# Changes to an antibody Fv against an Rv0623-like transcription factor

The starting design is an antibody Fv that finds no reliable position on its target, an Rv0623-like transcription factor from Rhodobacterales (possibly a single domain of it). All structures and outcomes here are computed, and none has been tested experimentally.

Target: MVKDPRLVPMIEELEQAAMACAPEAREEVRKRLHSMIAQLRAEGHPVPQRLRDVDEMLTDASVEDRFDNMPL

Starting design: VH: QVQLQESGPGLVKPSETLSLTCTVSGSSIDNPVWHWVRQPPGKGLEGLGVIYFLGSAEYNSALMSRVTISKDNSKSQVSLKMSSLTAADTAVYYCARDNFSGGMQVWGQGTTVTVSS VL: DIQMTQSPSSLSASLGDRVTISCSASQGISKYLNWYQQKPDGTVKLLIYYASKLASGVPSRFSGSGSGTDYTLTISSLQPEDIATYYCQQSYSGAYTFGGGTKLEIK

Structure prediction before any mutation:
């Protein structure tokens, strides 16, 4: 559960981008997500589970893309 | 150190569109949220809007039909456009950086905009 | 938008006095309330965030309290450099809104 409502619009932006981005844009979304997580930690904010879920989604999709696109 | 500098035309005529730019140095603009705030002469601070991490924005409801906030991460710039200017839009305009602690911790020096026929 | 009502609009107090400024929100804002100081030259500085947390470099004579809709800024012992206008600002939702300001003069 997100405790800081000021984070909600930013989390929603990242969720939508992660779900809708083309595979070639996924690395940019992932970099921005990790930058946001790092900044939250540096300022003492807890990292909401919704952001961790987006991180897992982007990581899993990148692994699947490399595996599915490997020459046989 | 993060530094913010507003720039704009100074004097504009009624009915024209105001364009202001906030140039950010000492930090990437990708992560923090950015605000535009104004202050008419002799009056209080008025928030105009906020732009979030990936470029979505929320605006003061009284002004939202006339205001657009955008950012250009490659130029480290946050911009304000305000259409249909009137004398009531005469103010000092500030940009400000809001971190995740919930406050506008870094403010620009402000730029004065006068709307006069 | 959430409206912020600040009182008093102006205040005159003596050096060393305890000063209290009030801010009321049109709905609950769950302590997402900031206080700013604007010096006579126009420079603006964050004093308090999340209702009660001191911003970096702010003297300990400043404190904030409150919950729900009602919030207070206190200066425990007024100093000459505290001549300024003080603004509350909600950071709960929307385009964040300011109170009308409290002009503090020393006399």
């Amino acid at each position: 559960m997100v405790k800081d409502p000021r984070l909600v619009p930013m989390i929603e932006e990242l969720e939508q981008a992660a779900m809708a981005c083309a595979p070639e844009a996924r690395e940019e979304v992932r970099k921005r997500l990790h930058s946001m997580i790092a900044q939250l930690r540096a300022e003492g904010h807890p990292v909401p589970q919704r952001l961790r879920d987006v991180d897992e989604m982007l990581t899993d999709a990148s692994v699947e893309d490399r595996f599915d696109n490997m020459p046989l | 150190q993060v530094q913010l500098q507003e720039s704009g035309p100074g004097l504009v005529k009624p009915s024209e569109t105001l364009s202001l730019t906030c140039t950010v140095s000492g930090s990437s603009i990708d992560n923090p949220v950015w605000h535009w705030v104004r202050q008419p002469p002799g009056k209080g601070l008025e928030g105009l809007g906020v732009i979030y991490f990936l470029g979505s924005a929320e605006y003061n409801s009284a002004l939202m039909s006339r205001v657009t906030i955008s950012k250009d991460n490659s130029k480290s710039q946050v911009s304000l456009k305000m259409s249909s200017l009137t004398a009531a839009d005469t103010a000092v305009y500030y940009c400000a950086r809001d971190n995740f602690s919930g406050g506008m911790q870094v403010w620009g020096q402000g730029t004065t905009v006068t709307v006069s026929s | 938008d959430i409206q912020m009502t600040q009182s008093p609009s102006s205040l005159s107090a003596s050096l060393g006095d305890r000063v209290t400024i009030s801010c009321s929100a049109s709905q609950g804002i769950s302590k997402y309330l900031n206080w700013y100081q604007q010096k006579p030259d126009g420079t603006v500085k964050l004093l308090i965030y999340y209702a009660s947390k001191l911003a970096s470099g702010v003297p300990s004579r400043f404190s904030g309290s409150g919950s729900g809709t009602d919030y207070t800024l206190t200066i425990s012992s007024l100093q000459p450099e505290d001549i300024a206008t003080y603004y509350c600002q909600q950071s709960y939702s929307g385009a964040y809104t300011f109170g009308g300001g409290t002009k503090l003069e020393i006399k």

Numbering is sequential along each chain. Binder residues are marked VH or VL, and unmarked residues belong to the target.

## The VH and VL loops

Trial 1 changes VH aspartate 30 to glutamate, VH phenylalanine 53 to valine and VH leucine 54 to serine, none of which has defined contacts. The set is a predicted loss for binding. The Fv remains unplaced, so contacts offer no explanation.

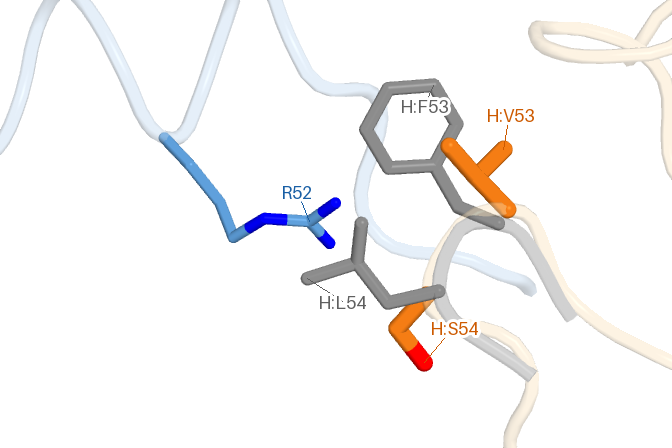
VH Phe53 to Val and Leu54 to Ser near target Arg52, with old side chains gray, new ones orange and the target blue. Here and below, any dashes link polar atoms that lie close in one sampled model; the discussion ignores those that don't recur across predictions.

Trial 2 changes VH asparagine 31 to threonine, VL tyrosine 32 to aspartate and VL tyrosine 96 to tryptophan. The prediction places it below the starting design, again without a settled interface.

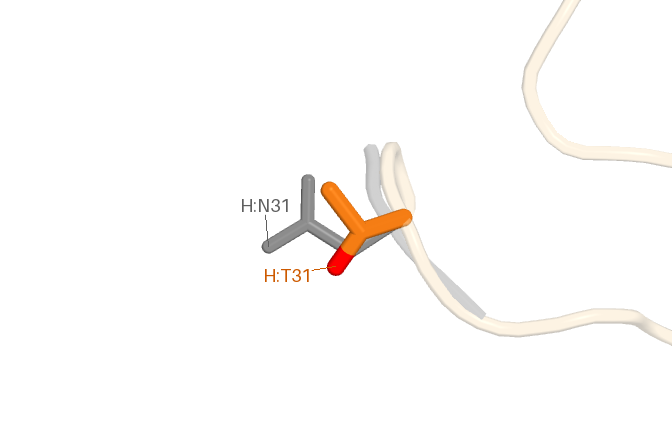
VH Asn31 to Thr, with no target residue close enough to draw.

Trial 3 changes VH aspartate 30 to asparagine, VH tyrosine 52 to glutamate and VL serine 91 to threonine. These changes are expected to weaken binding, and the position stays uncertain.

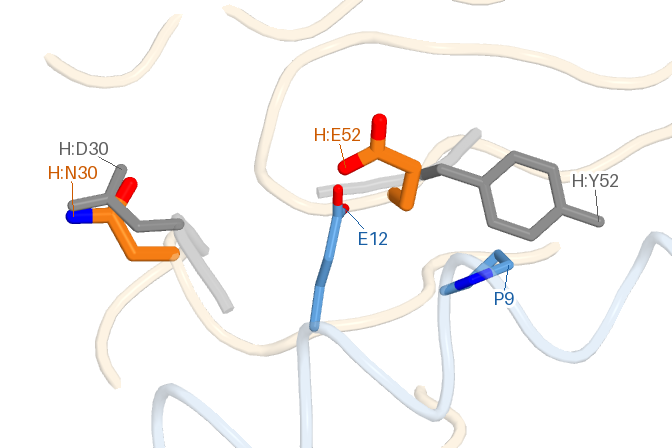
VH Tyr52 to Glu and Asp30 to Asn, with target Pro9 and Glu12.

Trial 4 changes VH phenylalanine 100 to glycine, VL tyrosine 32 to valine and VL tyrosine 92 to leucine. Removing these rings weakens predicted binding, with no dependable structure to show why.

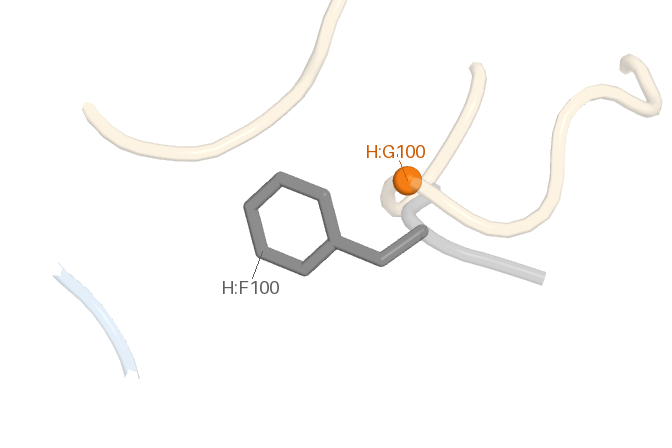
VH Phe100 to Gly, with no target residue within drawing range.

## Around VH position 53

Trial 5, also built on the starting design, changes VH phenylalanine 53 to leucine, VH glycine 103 to valine and VL tyrosine 32 to phenylalanine. The combination is a computed loss for binding and yields no trustworthy contacts.

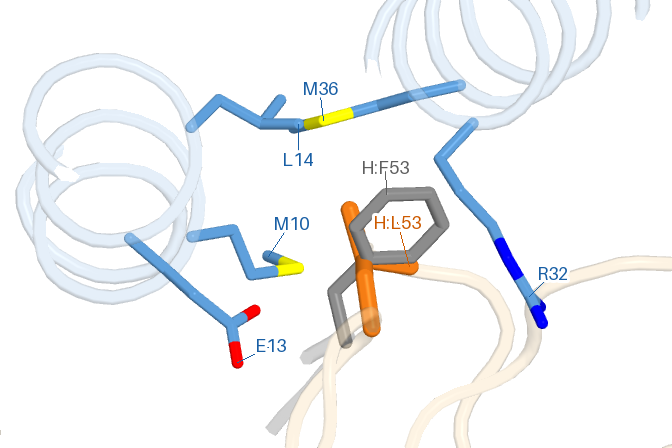
VH Phe53 to Leu, with target Met10, Glu13, Leu14, Arg32 and Met36.

Trial 6 changes VH phenylalanine 53 to leucine, VH serine 56 to threonine and VH phenylalanine 100 to leucine. Modelling places it above the starting design, making it the best design so far.

The Fv now settles on the target's helices. VH Leu53 lies against Leu14 and Arg32 and makes backbone hydrogen bonds with Glu13 and Arg32. VH Thr56 contacts and hydrogen-bonds to Glu13. VH Leu100 meets Met10, Gln39 and Leu40, with a backbone hydrogen bond to Arg6. Leucines may fit this surface better than rigid rings, although VH Leu53 did not suffice in trial 5.

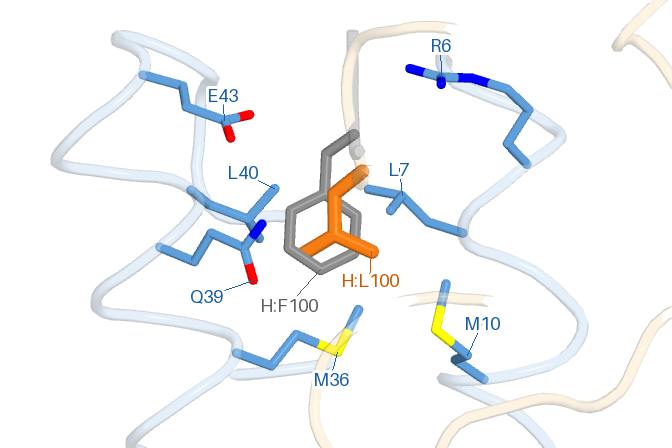
VH Phe100 to Leu, with target Arg6, Leu7, Met10, Met36, Gln39 and Leu40.

Trial 7 changes VH leucine 53 to phenylalanine, VL tyrosine 92 to histidine and VL tyrosine 96 to isoleucine. The leucine sits by Glu13, Leu14 and Arg32, VL Tyr92 rests on Pro5, and VL Tyr96 grazes Arg6. The changes are expected to weaken binding and are dropped. The Fv loses its defined position, possibly because the restored ring crowds the helices, though the VL changes may contribute.

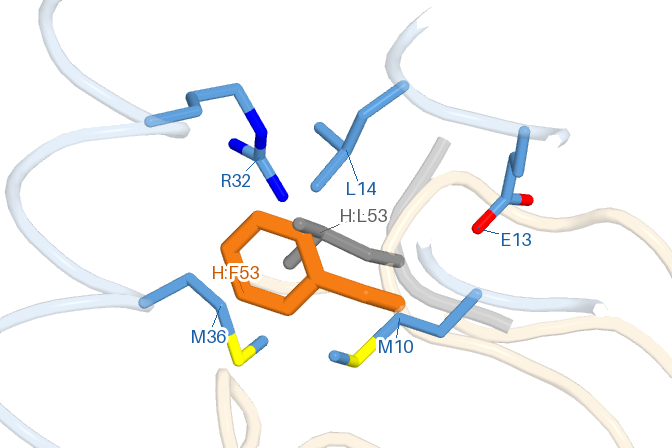
VH Leu53 to Phe, with target Met10, Glu13, Leu14, Arg32 and Met36.

## The surface around Arg6 and Arg32

Trial 8 changes VH leucine 54 to histidine, VH asparagine 99 to arginine and VH glycine 102 to glutamate. The leucine contacts Glu13, Leu14 and Arg32, the asparagine brushes Arg6, Gln39 and Glu43, and the glycine backbone hydrogen-bonds to Arg6. The set greatly weakens predicted binding and is discarded. No clear interface remains, perhaps because a nonpolar contact is lost while long, charged side chains crowd Arg6.

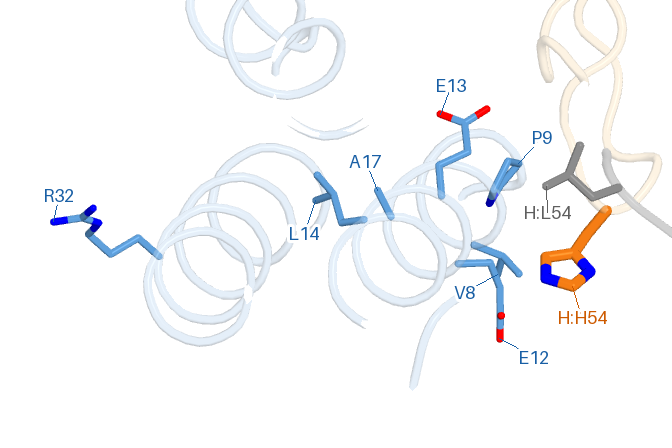
VH Leu54 to His, with target Glu13, Leu14, Ala17 and Arg32.

Trial 9 changes VH aspartate 30 to glutamine and VH valine 33 to tryptophan. The aspartate forms a salt bridge with Arg32, and the valine touches Met10. The pair is a large predicted loss for binding and is not kept. The placement becomes unreliable, leaving the effects of lost charge and added bulk unresolved.

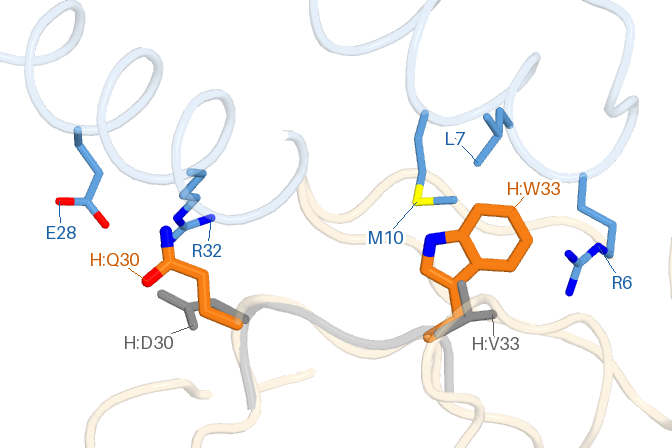
VH Val33 to Trp and Asp30 to Gln, overlaid on the earlier pose with target Arg6, Leu7, Met10 and Arg32.

Trial 10 changes VH valine 33 to tryptophan and VL serine 91 to glutamate, residues that touch Met10 and Arg6 respectively. The prediction puts this pair above the best design so far, and both changes carry forward.

VH Trp33 lies against Arg6 and Leu7 and hydrogen-bonds to the Arg6 backbone, while VL Glu91 adds a salt bridge to Arg6. VH Asn99 gains a backbone hydrogen bond to Arg6 and VH Leu100 reaches Glu43, although VH Tyr52 and VH Leu100 leave Met10. Securing Arg6 plausibly explains the gain. Tryptophan is evidently tolerated here, so its bulk alone cannot explain trial 9.

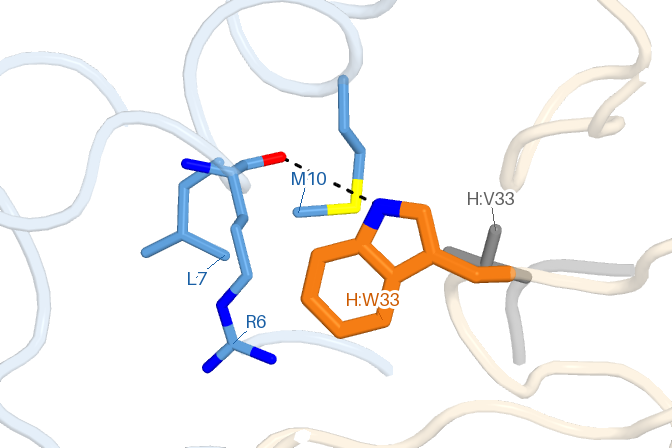
VH Val33 to Trp, with target Arg6, Leu7 and Met10.

Trial 11 changes VH glutamate 58 to tyrosine and VH asparagine 99 to glycine. The glutamate only skims Pro9, and the asparagine has a backbone hydrogen bond with Arg6. The changes are expected to improve binding and are retained.

VH Tyr58 now rests on Pro9, and VH Gly99 keeps the bond to Arg6, which needs no side chain at this position. VH Pro32 and VH Tyr52 gain contact with Met10, while VH Gly55 loses a backbone hydrogen bond to Glu13. Aromatic rings pair well with proline, so better nonpolar packing is a likely reason.

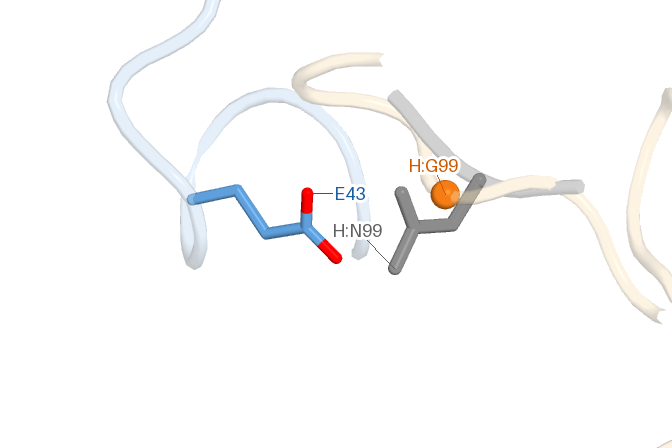
VH Asn99 to Gly, with target Glu43.

Trial 12 changes VH aspartate 30 to glutamine, VH proline 32 to asparagine and VH serine 101 to lysine. The aspartate salt-bridges Arg32, touches Ser35 and has a backbone hydrogen bond with Gln39. The proline contacts Met10 and Met36, and the serine has a backbone hydrogen bond with Glu43. The set strengthens predicted binding and becomes the best design so far.

VH Gln30 simply lies against Arg32, VH Asn32 has no lasting contact, and VH Lys101 grazes Arg6. However, VH Asn31 now hydrogen-bonds to Arg32 and Ser35. VH Trp33 trades its Arg6 contacts for Met10, and VH Leu100 leaves Glu43. The new side chains explain little themselves, but removing the proline may let CDR-H1 settle differently. The salt bridge given up in trial 9 proves dispensable in this setting.

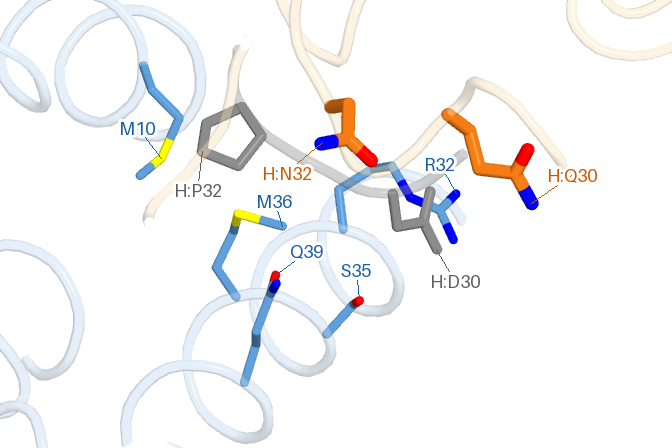
VH Asp30 to Gln and Pro32 to Asn, with target Met10, Arg32, Ser35, Met36 and Gln39.

## The leucine and aromatic contacts

Trial 13 changes VH leucine 54 to aspartate, VH tyrosine 58 to valine and VL tyrosine 32 to aspartate. The leucine contacts Glu13, Leu14 and Arg32, VH Tyr58 covers Pro9, and VL Tyr32 spans Asp4, Pro5 and Arg6. The result is a large computed loss for binding, and the changes are dropped. The Fv has no dependable position, plausibly because carboxylates replace packing groups beside the acidic Glu13 and Asp4.

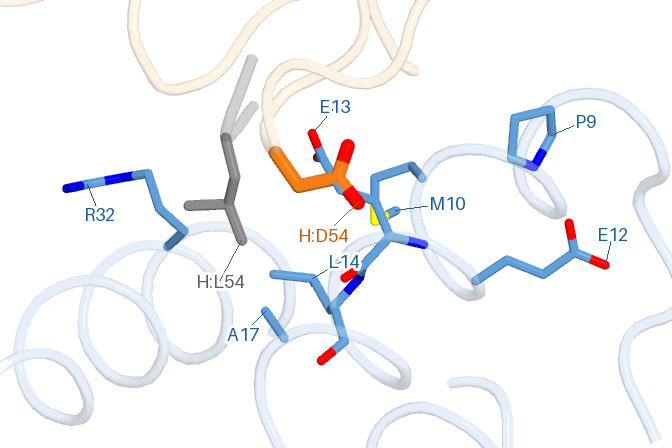
VH Leu54 to Asp, overlaid on the earlier pose with target Glu12, Glu13, Leu14 and Arg32.

Trial 14 changes VH leucine 54 to threonine, VH leucine 100 to tyrosine and VL tyrosine 96 to arginine. VH Leu54 has the contacts just described, VH Leu100 sits among Leu7, Met36, Gln39 and Leu40, and the tyrosine skims Arg6. Modelling places the variant far below the best design so far, which stands. With no defined interface left, possible causes include poorer fit at both leucine sites and repulsion from Arg6.

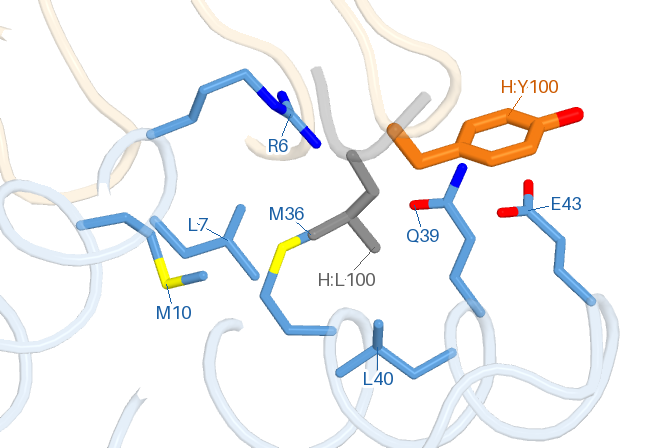
VH Leu100 to Tyr, overlaid on the earlier pose with target Leu7, Met36, Gln39 and Leu40.

Trial 15 changes VH tryptophan 33 to phenylalanine and VH glycine 102 to threonine. The tryptophan contacts Leu7 and Met10, and the glycine lightly touches Arg6. The pair is expected to weaken binding sharply and is discarded. The placement becomes uncertain; the smaller ring may cover less surface, or threonine may distort CDR-H3.

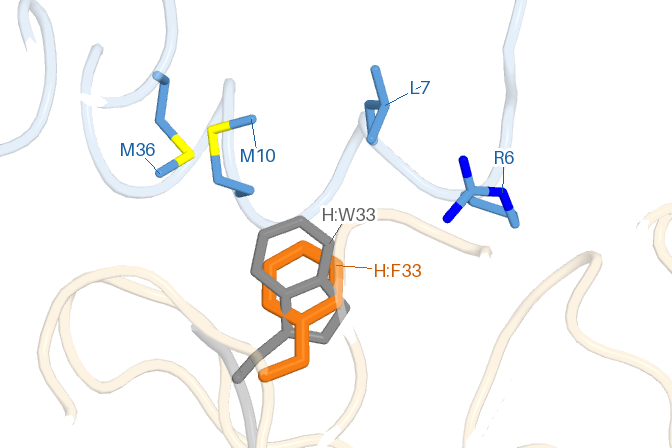
VH Trp33 to Phe, overlaid on the earlier pose with target Arg6, Leu7, Met10 and Met36.

Trial 16 changes VH leucine 53 to tryptophan, VH aspartate 98 to glutamine and VL tyrosine 96 to valine. The leucine nestles among Met10, Leu14, Arg32 and Met36, while the other two only brush Arg6. The set greatly weakens predicted binding and is not kept. No reliable contacts remain. As in trial 7, a ring may be too bulky at VH position 53, though both trials also replace VL Tyr96.

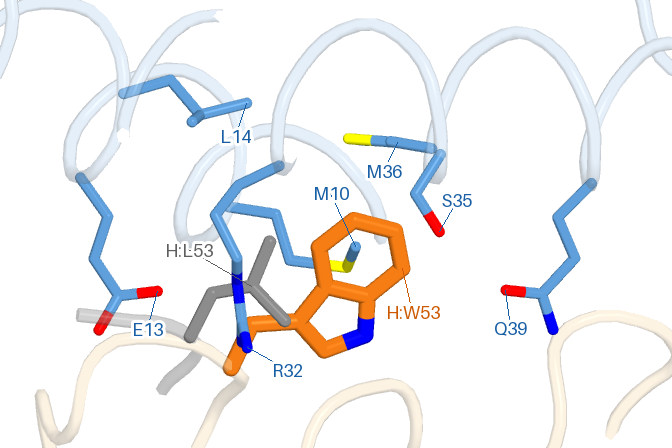
VH Leu53 to Trp, with target Met10, Glu13, Leu14, Arg32 and Met36.

Trial 17 changes VH leucine 54 to arginine, VH leucine 100 to glutamine and VL tyrosine 32 to phenylalanine. The leucines occupy their sites by Leu14 and Leu40 respectively, and the tyrosine covers Asp4, Pro5 and Arg6. This is a large predicted loss for binding, and the changes are dropped. The Fv is again unplaced, probably because polar side chains suit these largely nonpolar sites poorly.

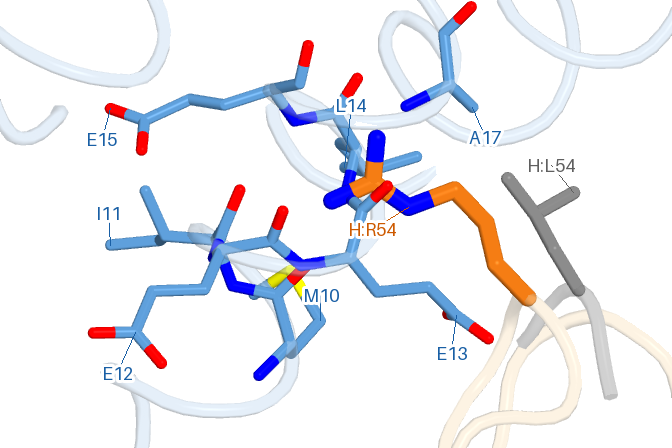
VH Leu54 to Arg, overlaid on the earlier pose with target Met10, Glu13, Leu14 and Ala17.

## The final interface

The best design overall comes from trial 12 and includes the changes of trials 6, 10 and 11. Its interface is confidently modelled, and its predicted binding is far better than that of the starting design.

Final design: VH: QVQLQESGPGLVKPSETLSLTCTVSGSSIQNNWWHWVRQPPGKGLEGLGVIYLLGTAYYNSALMSRVTISKDNSKSQVSLKMSSLTAADTAVYYCARDGLKGGMQVWGQGTTVTVSS VL: DIQMTQSPSSLSASLGDRVTISCSASQGISKYLNWYQQKPDGTVKLLIYYASKLASGVPSRFSGSGSGTDYTLTISSLQPEDIATYYCQQEYSGAYTFGGGTKLEIK

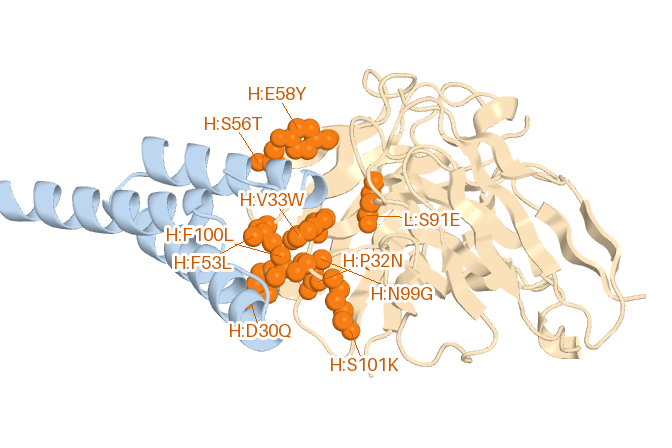
The final complex, with the target pale blue, the binder pale orange and side chains that differ from the start as orange spheres.

The predictions favor nonpolar coverage of the target's helical face. Leucines at VH 53, 54 and 100 cover Leu7, Met10, Leu14, Met36 and Leu40, with VH Trp33 also on Leu7 and Met10. Tyrosines suit the prolines, with VH 52 and 58 on Pro9 and VL 32 and 92 on Pro5.

The favored polar contacts center on Arg6, Glu13 and Arg32. Arg6 takes a salt bridge from VL Glu91 and backbone hydrogen bonds from VH Gly99 and VH Leu100. Glu13 bonds with the backbone of VH 53 to 56 and the hydroxyl of VH Thr56. Arg32 and Ser35 pair with the neutral VH Asn31.

The predictions disfavor rings at VH 53 or 100, polar or charged replacements for VH Leu54 and VH Leu100, and replacement of VH Gly102, VL Tyr32 or VL Tyr96. Every trial combines changes, so these preferences are inferences, and a change that fares poorly in one combination can be part of a predicted gain in another.